Substitutions in a minibinder against a head-tail connector protein

The starting design was a helical minibinder of 92 residues, modelled against a head-tail connector protein from Alphaproteobacteria, or possibly one domain of it.

Target sequence: MNEWTRLVRTVAPAGPAVTLAEAKRHLRVFHDDDDVDITSMIAAAEASIEGPNGIGIALLSQTWRLSLDHFPCEIIVPLGPVTGVTSVTYRDGAGLEQQVSGLRYDLDQQPLRIWPARDTAWPTITCEPGAVKVTFECGHETLPQDLRWA

Starting design: HSLSVDELEEKIADSFVDELERIERLYRNGKISKRRARRALLISLELFKIAVRKVQYYVLKPNPDDEASEEFDELEDWLDEVYEEFIEEVDQ

Predicted structure:
Amino acid sequence: MNEWTRLVRTVAPAGPAVTLAEAKRHLRVFHDDDDVDITSMIAAAEASIEGPNGIGIALLSQTWRLSLDHFPCEIIVPLGPVTGVTSVTYRDGAGLEQQVSGLRYDLDQQPLRIWPARDTAWPTITCEPGAVKVTFECGHETLPQDLRWA
Amino acid sequence: HSLSVDELEEKIADSFVDELERIERLYRNGKISKRRARRALLISLELFKIAVRKVQYYVLKPNPDDEASEEFDELEDWLDEVYEEFIEEVDQ
């Protein structure tokens, strides 16, 4: 199963990774007649990089949720670079949302892998659609100016 | 370098080709004009270069590996080469 189809963005970045003005300057377009078309081209290219079917690189800071039907041995987060794990939650046998306490992961390793706390196991749950949810932050607000359009 | 670096490099390359092929197919199927195809190809190139640079800066740099850095520099050059091939196909 492709884990990418289980990703939902919950907090969008403040704006596009490349502004319309920057794109127009690079394309040498000095009029406004094509603004809608150029904006859609930027969005399409960003989606091919970031989106569920993209390469898994978040360009700007944003928050996502990964849904799983069960706990795997390790949770692999397919979008990054992950900068923080907000929560891992699950639906218990009574149908109530519970939060896993104690997680192990190394933010310097990408794709991020998440394990239960040392000497513990994941909670035992029944497999069902969206039984486990991982909320995480990824991407970075800025890229140094000399790297944007070198 | 690590296996995850090689896998990421391959994913970037494959996704770039897939995106450029999608644009070319839209052009060849009459869905977009030549001018729109050329602009979409260039915008895709520049955004993928930004993605490569973010990987180098945020993913590779905390764990420096001169070989991986050079491979990502070569990947950026390769993106240019692939772009030129697609632009030539659209121009024919």

The binder's second helix made most of the contacts. At one end, its R36 and R39 formed salt bridges with target D37 and D34. In the middle, binder I43, L47 and F48 covered a largely hydrophobic surface that included target L27, M41, I42 and I49. At the far end, binder K54 and Y58 hydrogen-bonded to the target's backbone around H140. The first helix lay alongside, against target S48, I55 and I57.

All structures and changes in binding described here were computed from predicted interfaces, and none was measured. Each design was built on, and compared with, the best one so far, called the template.

The substitution Y58->D, in the second helix, left computed binding about level. The tyrosine had rested against target H140 and hydrogen-bonded to the backbone of T142. Aspartate instead bonded to H140 and touched P81, while binder R53 and K54 lost backbone hydrogen bonds. The new contacts may have offset the losses, and the starting design remained the template.

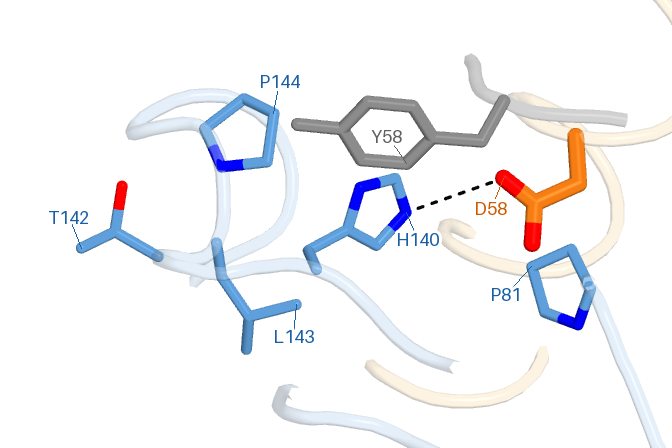
Y58->D beside target P81, H140 and T142, with the old side chain gray, the new one orange and the target's residues blue. Each close-up shows one of several predicted models, with close polar atoms joined by dashes; the text follows the consensus of the predictions, so the two can differ.

A design with L8->I, I43->E and V59->Y ranked far lower and was dropped. The model could not place it reliably, so its contacts were unknown. Binder L8 had touched target I57, V59 had met P81 and Q110, and I43 had sat among L27, M41 and I42. Burying a charge in that last, hydrophobic patch would be costly, making glutamate a plausible but unproven cause.

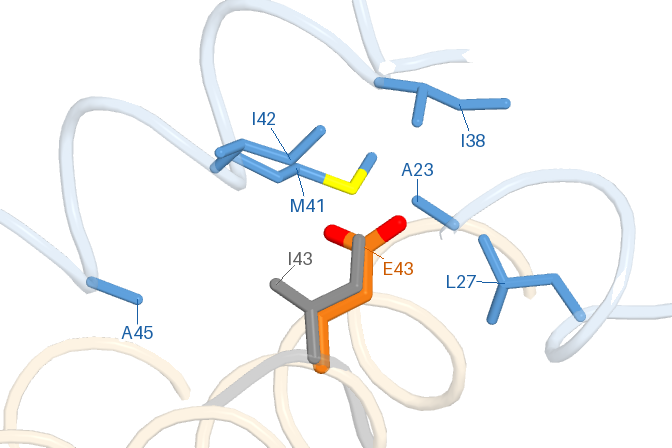
I43->E near target L27, M41 and I42, with the variant laid onto the earlier design's pose.

With P62->K, in the loop after the second helix, computed binding went down. Proline had only grazed target D108, whereas lysine lay against it and bonded to its backbone. Elsewhere, binder E46 lost target H26 and binder I12 lost target I57. Removing a rigid proline may have loosened the binder, and the template kept it.

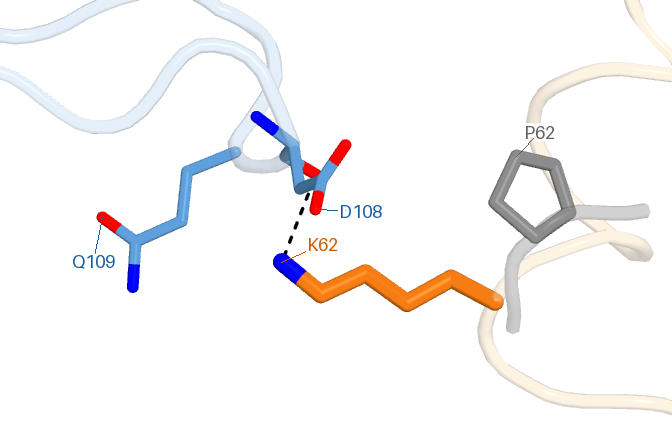
P62->K beside target D108 and Q109.

Together, H1->S, E19->R and F48->Y ranked higher and became the template. Neither residue at position 1 held a steady contact. In the first helix, arginine reached target A44 where glutamate had touched S48. In the second, tyrosine kept phenylalanine's contact with target I49 and added I55. Broader aromatic packing may have helped, although a few other contacts disappeared and no substitution could be credited alone.

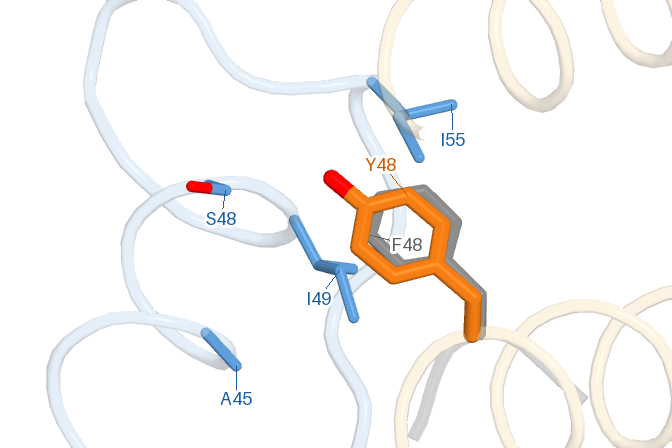
F48->Y among target A45, S48, I49 and I55.

Computed binding held roughly steady with R36->K, Y48->W and K54->N, all in the second helix, so the template stayed. Lysine preserved the salt bridge to target D37, and tryptophan covered target A45, S48 and I49. The shorter asparagine gave up K54's hydrogen bonds to the backbone of target L59 and H140. Either those bonds mattered little or the other changes compensated.

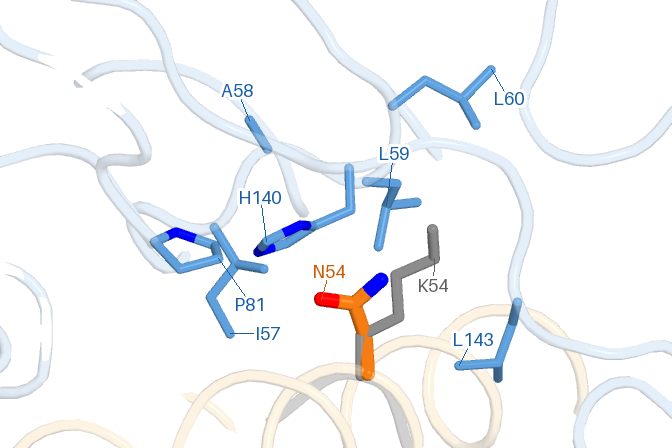
K54->N near target L59, H140 and L143.

The combination S2->N, K11->R and L47->A raised computed binding and was carried forward. Unlike serine, N2 engaged the target, touching Q109 and bonding to the backbone of Q110, and binder L3 formed a backbone-to-backbone hydrogen bond with Q110. R11 only brushed target I55, which lysine had packed against. Alanine gave up most of L47's contact with target V18, I42, A45 and E46, while binder E46 regained its bond to target H26. The newly attached N-terminus may explain the gain, or the small alanine may have let the helix settle.

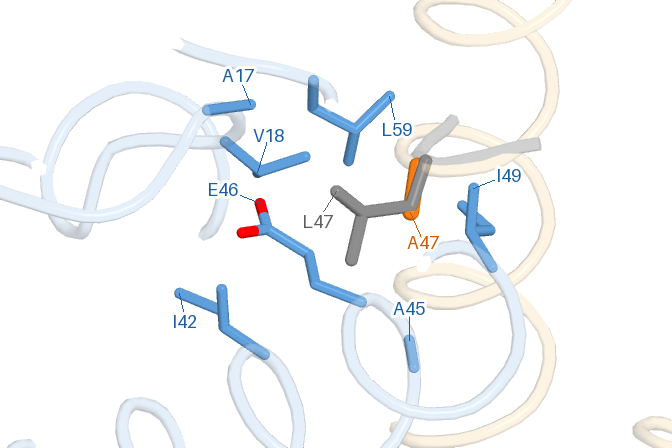
L47->A facing target V18, I42, A45 and E46.

A design carrying R19->A, Y58->D and W78->E ranked lower and was set aside. Alanine lost arginine's contact with target A44, and aspartate replaced the ring's packing on target H140 with a hydrogen bond. Position 78, in the third helix, had no stable contact either way. Binder N2 and L3 also lost contacts with target Q109 and Q110, which may have contributed.

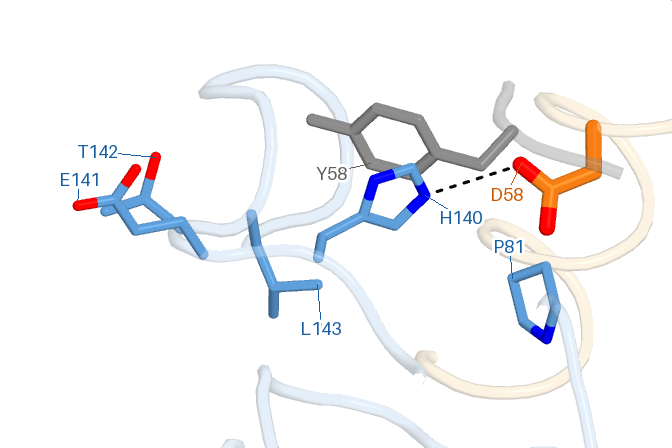
Y58->D near target H140, E141 and T142.

Computed binding fell sharply with S15->D, L42->I and Y57->E, and none was kept. In the first helix, aspartate pressed on target I55, which serine had hardly reached. In the second, isoleucine kept target L27 but lost H26, and glutamate kept P144 but lost L147. The N-terminal backbone bond went too. Placing two carboxylates against nonpolar surfaces probably hurt, though their effects could not be separated.

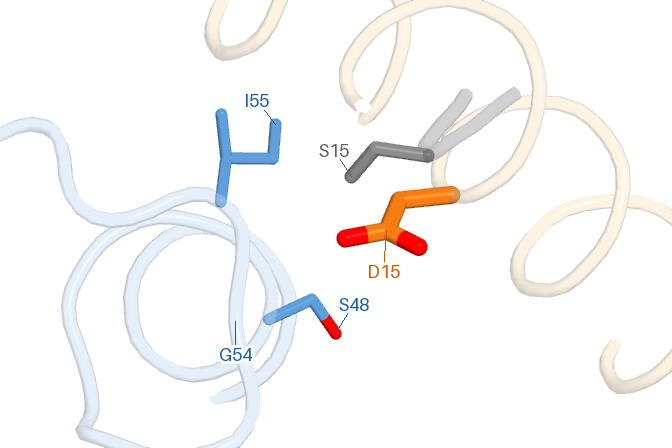
S15->D beside target S48, G54 and I55.

Y58->D alone, now on the template containing N2 and Y48, ranked lower and was not adopted. Aspartate again bonded to target H140 in place of the ring's packing. Binder N2 lost target Q109, L3 lost its bond to Q110, and binder E46 lost its bond to H26. The same substitution had been neutral in the starting design, which had no N-terminal contacts to lose, so its cost seemed to depend on the surrounding interface.

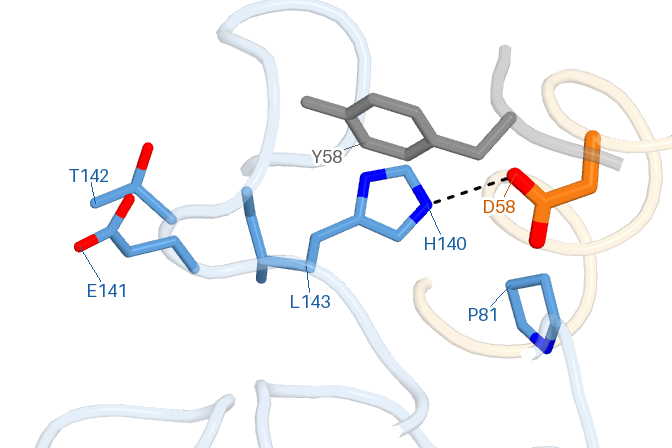
Y58->D with target P81, H140 and L143.

With L3->E, R19->A and Y58->V, the design ranked far lower and was discarded. Glutamate lost leucine's backbone bond to target Q110 and its packing on P111, and alanine left A44 uncovered, although valine still touched H140. The binder shifted, pulling its R36 off target M41 and its R39 off L27. Weakening several separate footholds together may have let it slide.

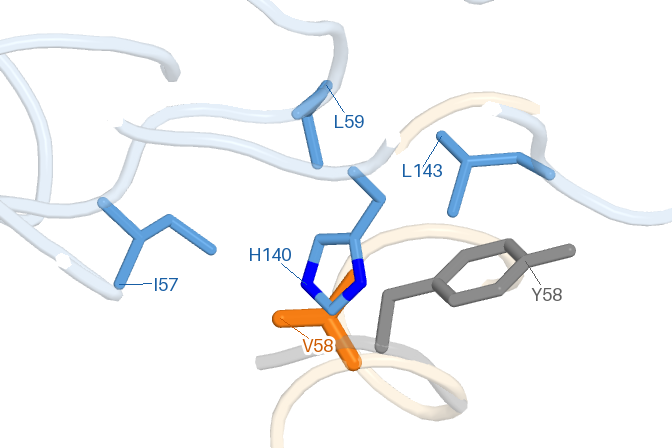
Y58->V near target L59, H140 and L143, with the old binder laid onto the new pose.

The single substitution Y48->L sent computed binding steeply down, so tyrosine stayed. Its ring had spanned target I49 and I55, whereas leucine met only A45. The binder moved, losing N-terminal contacts and the packing of its R36 on target M41. Since phenylalanine and tryptophan had both reached I49, this site appeared to need a broad ring, with hydrophobicity alone being insufficient.

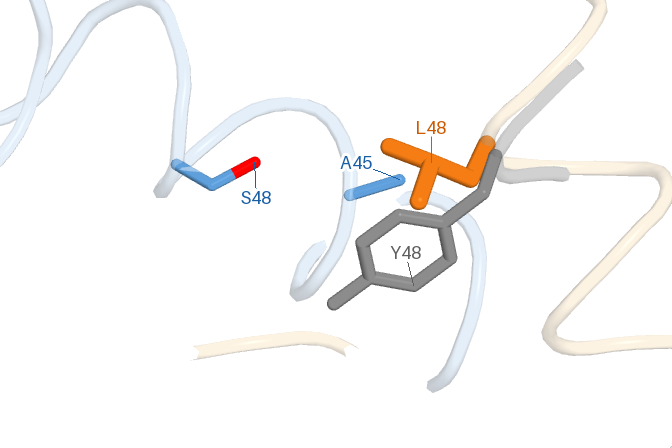
Y48->L near target A45 and S48, with the old binder laid onto the new pose.

D66->P, in the loop before the third helix, ranked lower and was left behind. Neither residue had a lasting contact with the target, yet binder N2, L3 and V59 lost contacts with target Q109, Q110 and P81, respectively. Proline may have reshaped the loop, but the local contacts offered no explanation.

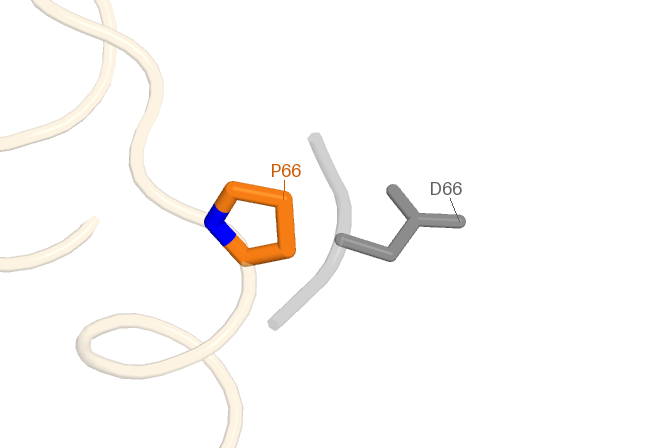
D66->P, with no target residue close enough to be drawn.

Computed binding went up with L3->I, which entered the template. Isoleucine kept the backbone bond to target Q110 and packed on that residue instead of P111. Binder R11 now rested on target I55 and R19 added target S48, while Y48 let go of I55. Beta-branched residues favor an extended backbone, which may have suited the pairing with Q110.

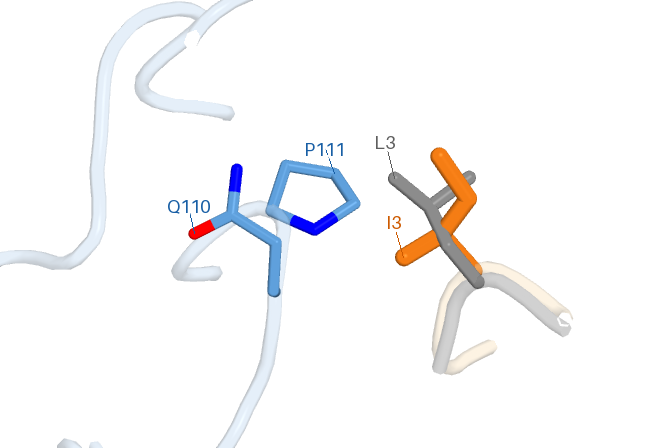
L3->I beside target Q110 and P111.

The substitutions K54->Y, V55->I and K61->E lowered computed binding and were not retained. Tyrosine traded lysine's bonds to the backbone of target L59 and H140 for one to E141, while isoleucine touched target I57 as valine had. In the following loop, glutamate broke K61's salt bridge with target D108. That charge reversal was a likely contributor, though it was never tested alone.

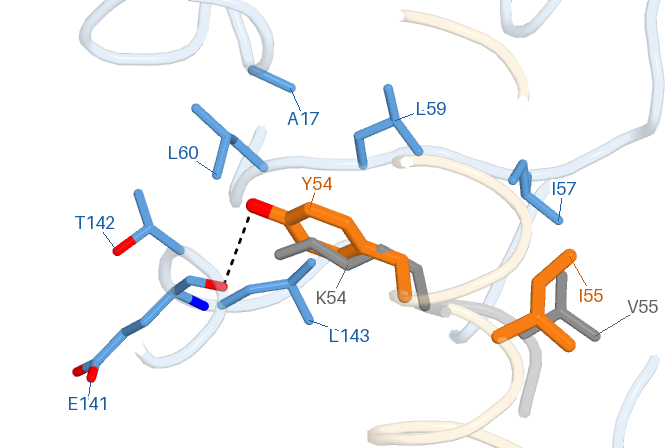
K54->Y and V55->I near target I57, L59, E141 and L143.

A design with R11->S, R19->K and K54->Y ranked far lower, leaving the template unchanged. Serine and lysine only skimmed the surfaces the arginines had covered, at target I55 and at A44 and S48. Tyrosine lay against target I57, L59, P81 and H140, bonding to the last, while binder V55 lost target I57 and I3 came away from Q110. Thinner first-helix packing and crowding by the ring could both have mattered.

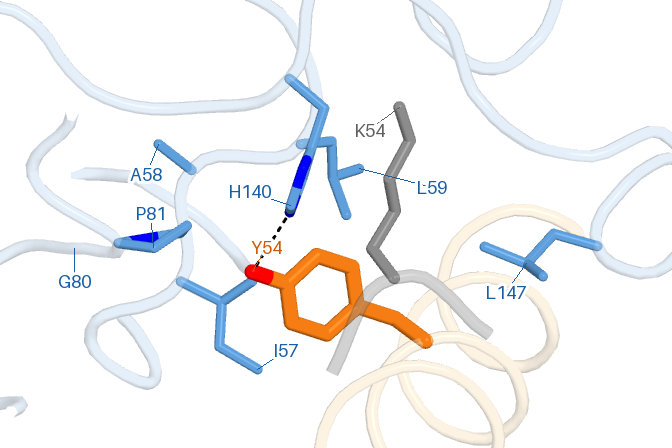
K54->Y among target I57, L59, P81 and H140.

The best design overall was the template produced by L3->I, which also carried H1->S, S2->N, K11->R, E19->R, L47->A and F48->Y. It ranked far higher than the starting design, and its interface was predicted with confidence.

Final design: SNISVDELEERIADSFVDRLERIERLYRNGKISKRRARRALLISLEAYKIAVRKVQYYVLKPNPDDEASEEFDELEDWLDEVYEEFIEEVDQ

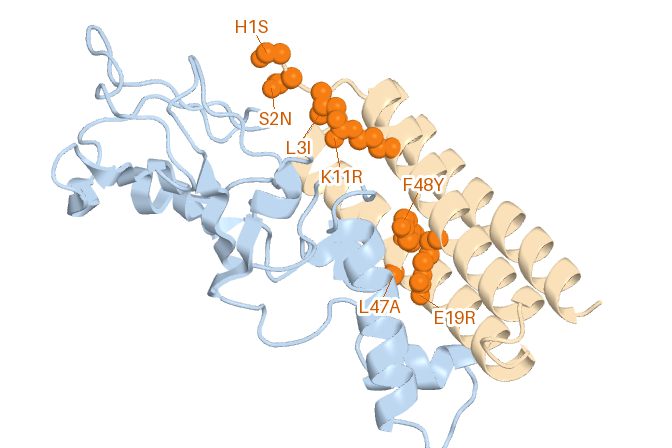
The whole final complex, with the target pale blue, the binder pale orange and the side chains that differ from the start as orange spheres.

For this target, the predictions favored an aromatic residue at binder position 48 over target I49, and an N-terminus paired with target Q110, with isoleucine preferred to leucine at position 3. Single substitutions also supported keeping Y58 against target H140, and P62 and D66 in the loop. Evidence from combined substitutions was less direct. It pointed to hydrophobic L42 and I43 over target L27, aromatic Y57 over P144 and L147, and long arginines at 11 and 19, with room for alanine at 47. The best design also kept positive R36, R39 and K61 opposite target D37, D34 and D108, and K54 against the target's backbone, although a design with asparagine there had held level. The predictions argued against acidic side chains on nonpolar patches or facing target D108, against replacing the ring at 48 with leucine, and against changes that detached the N-terminus.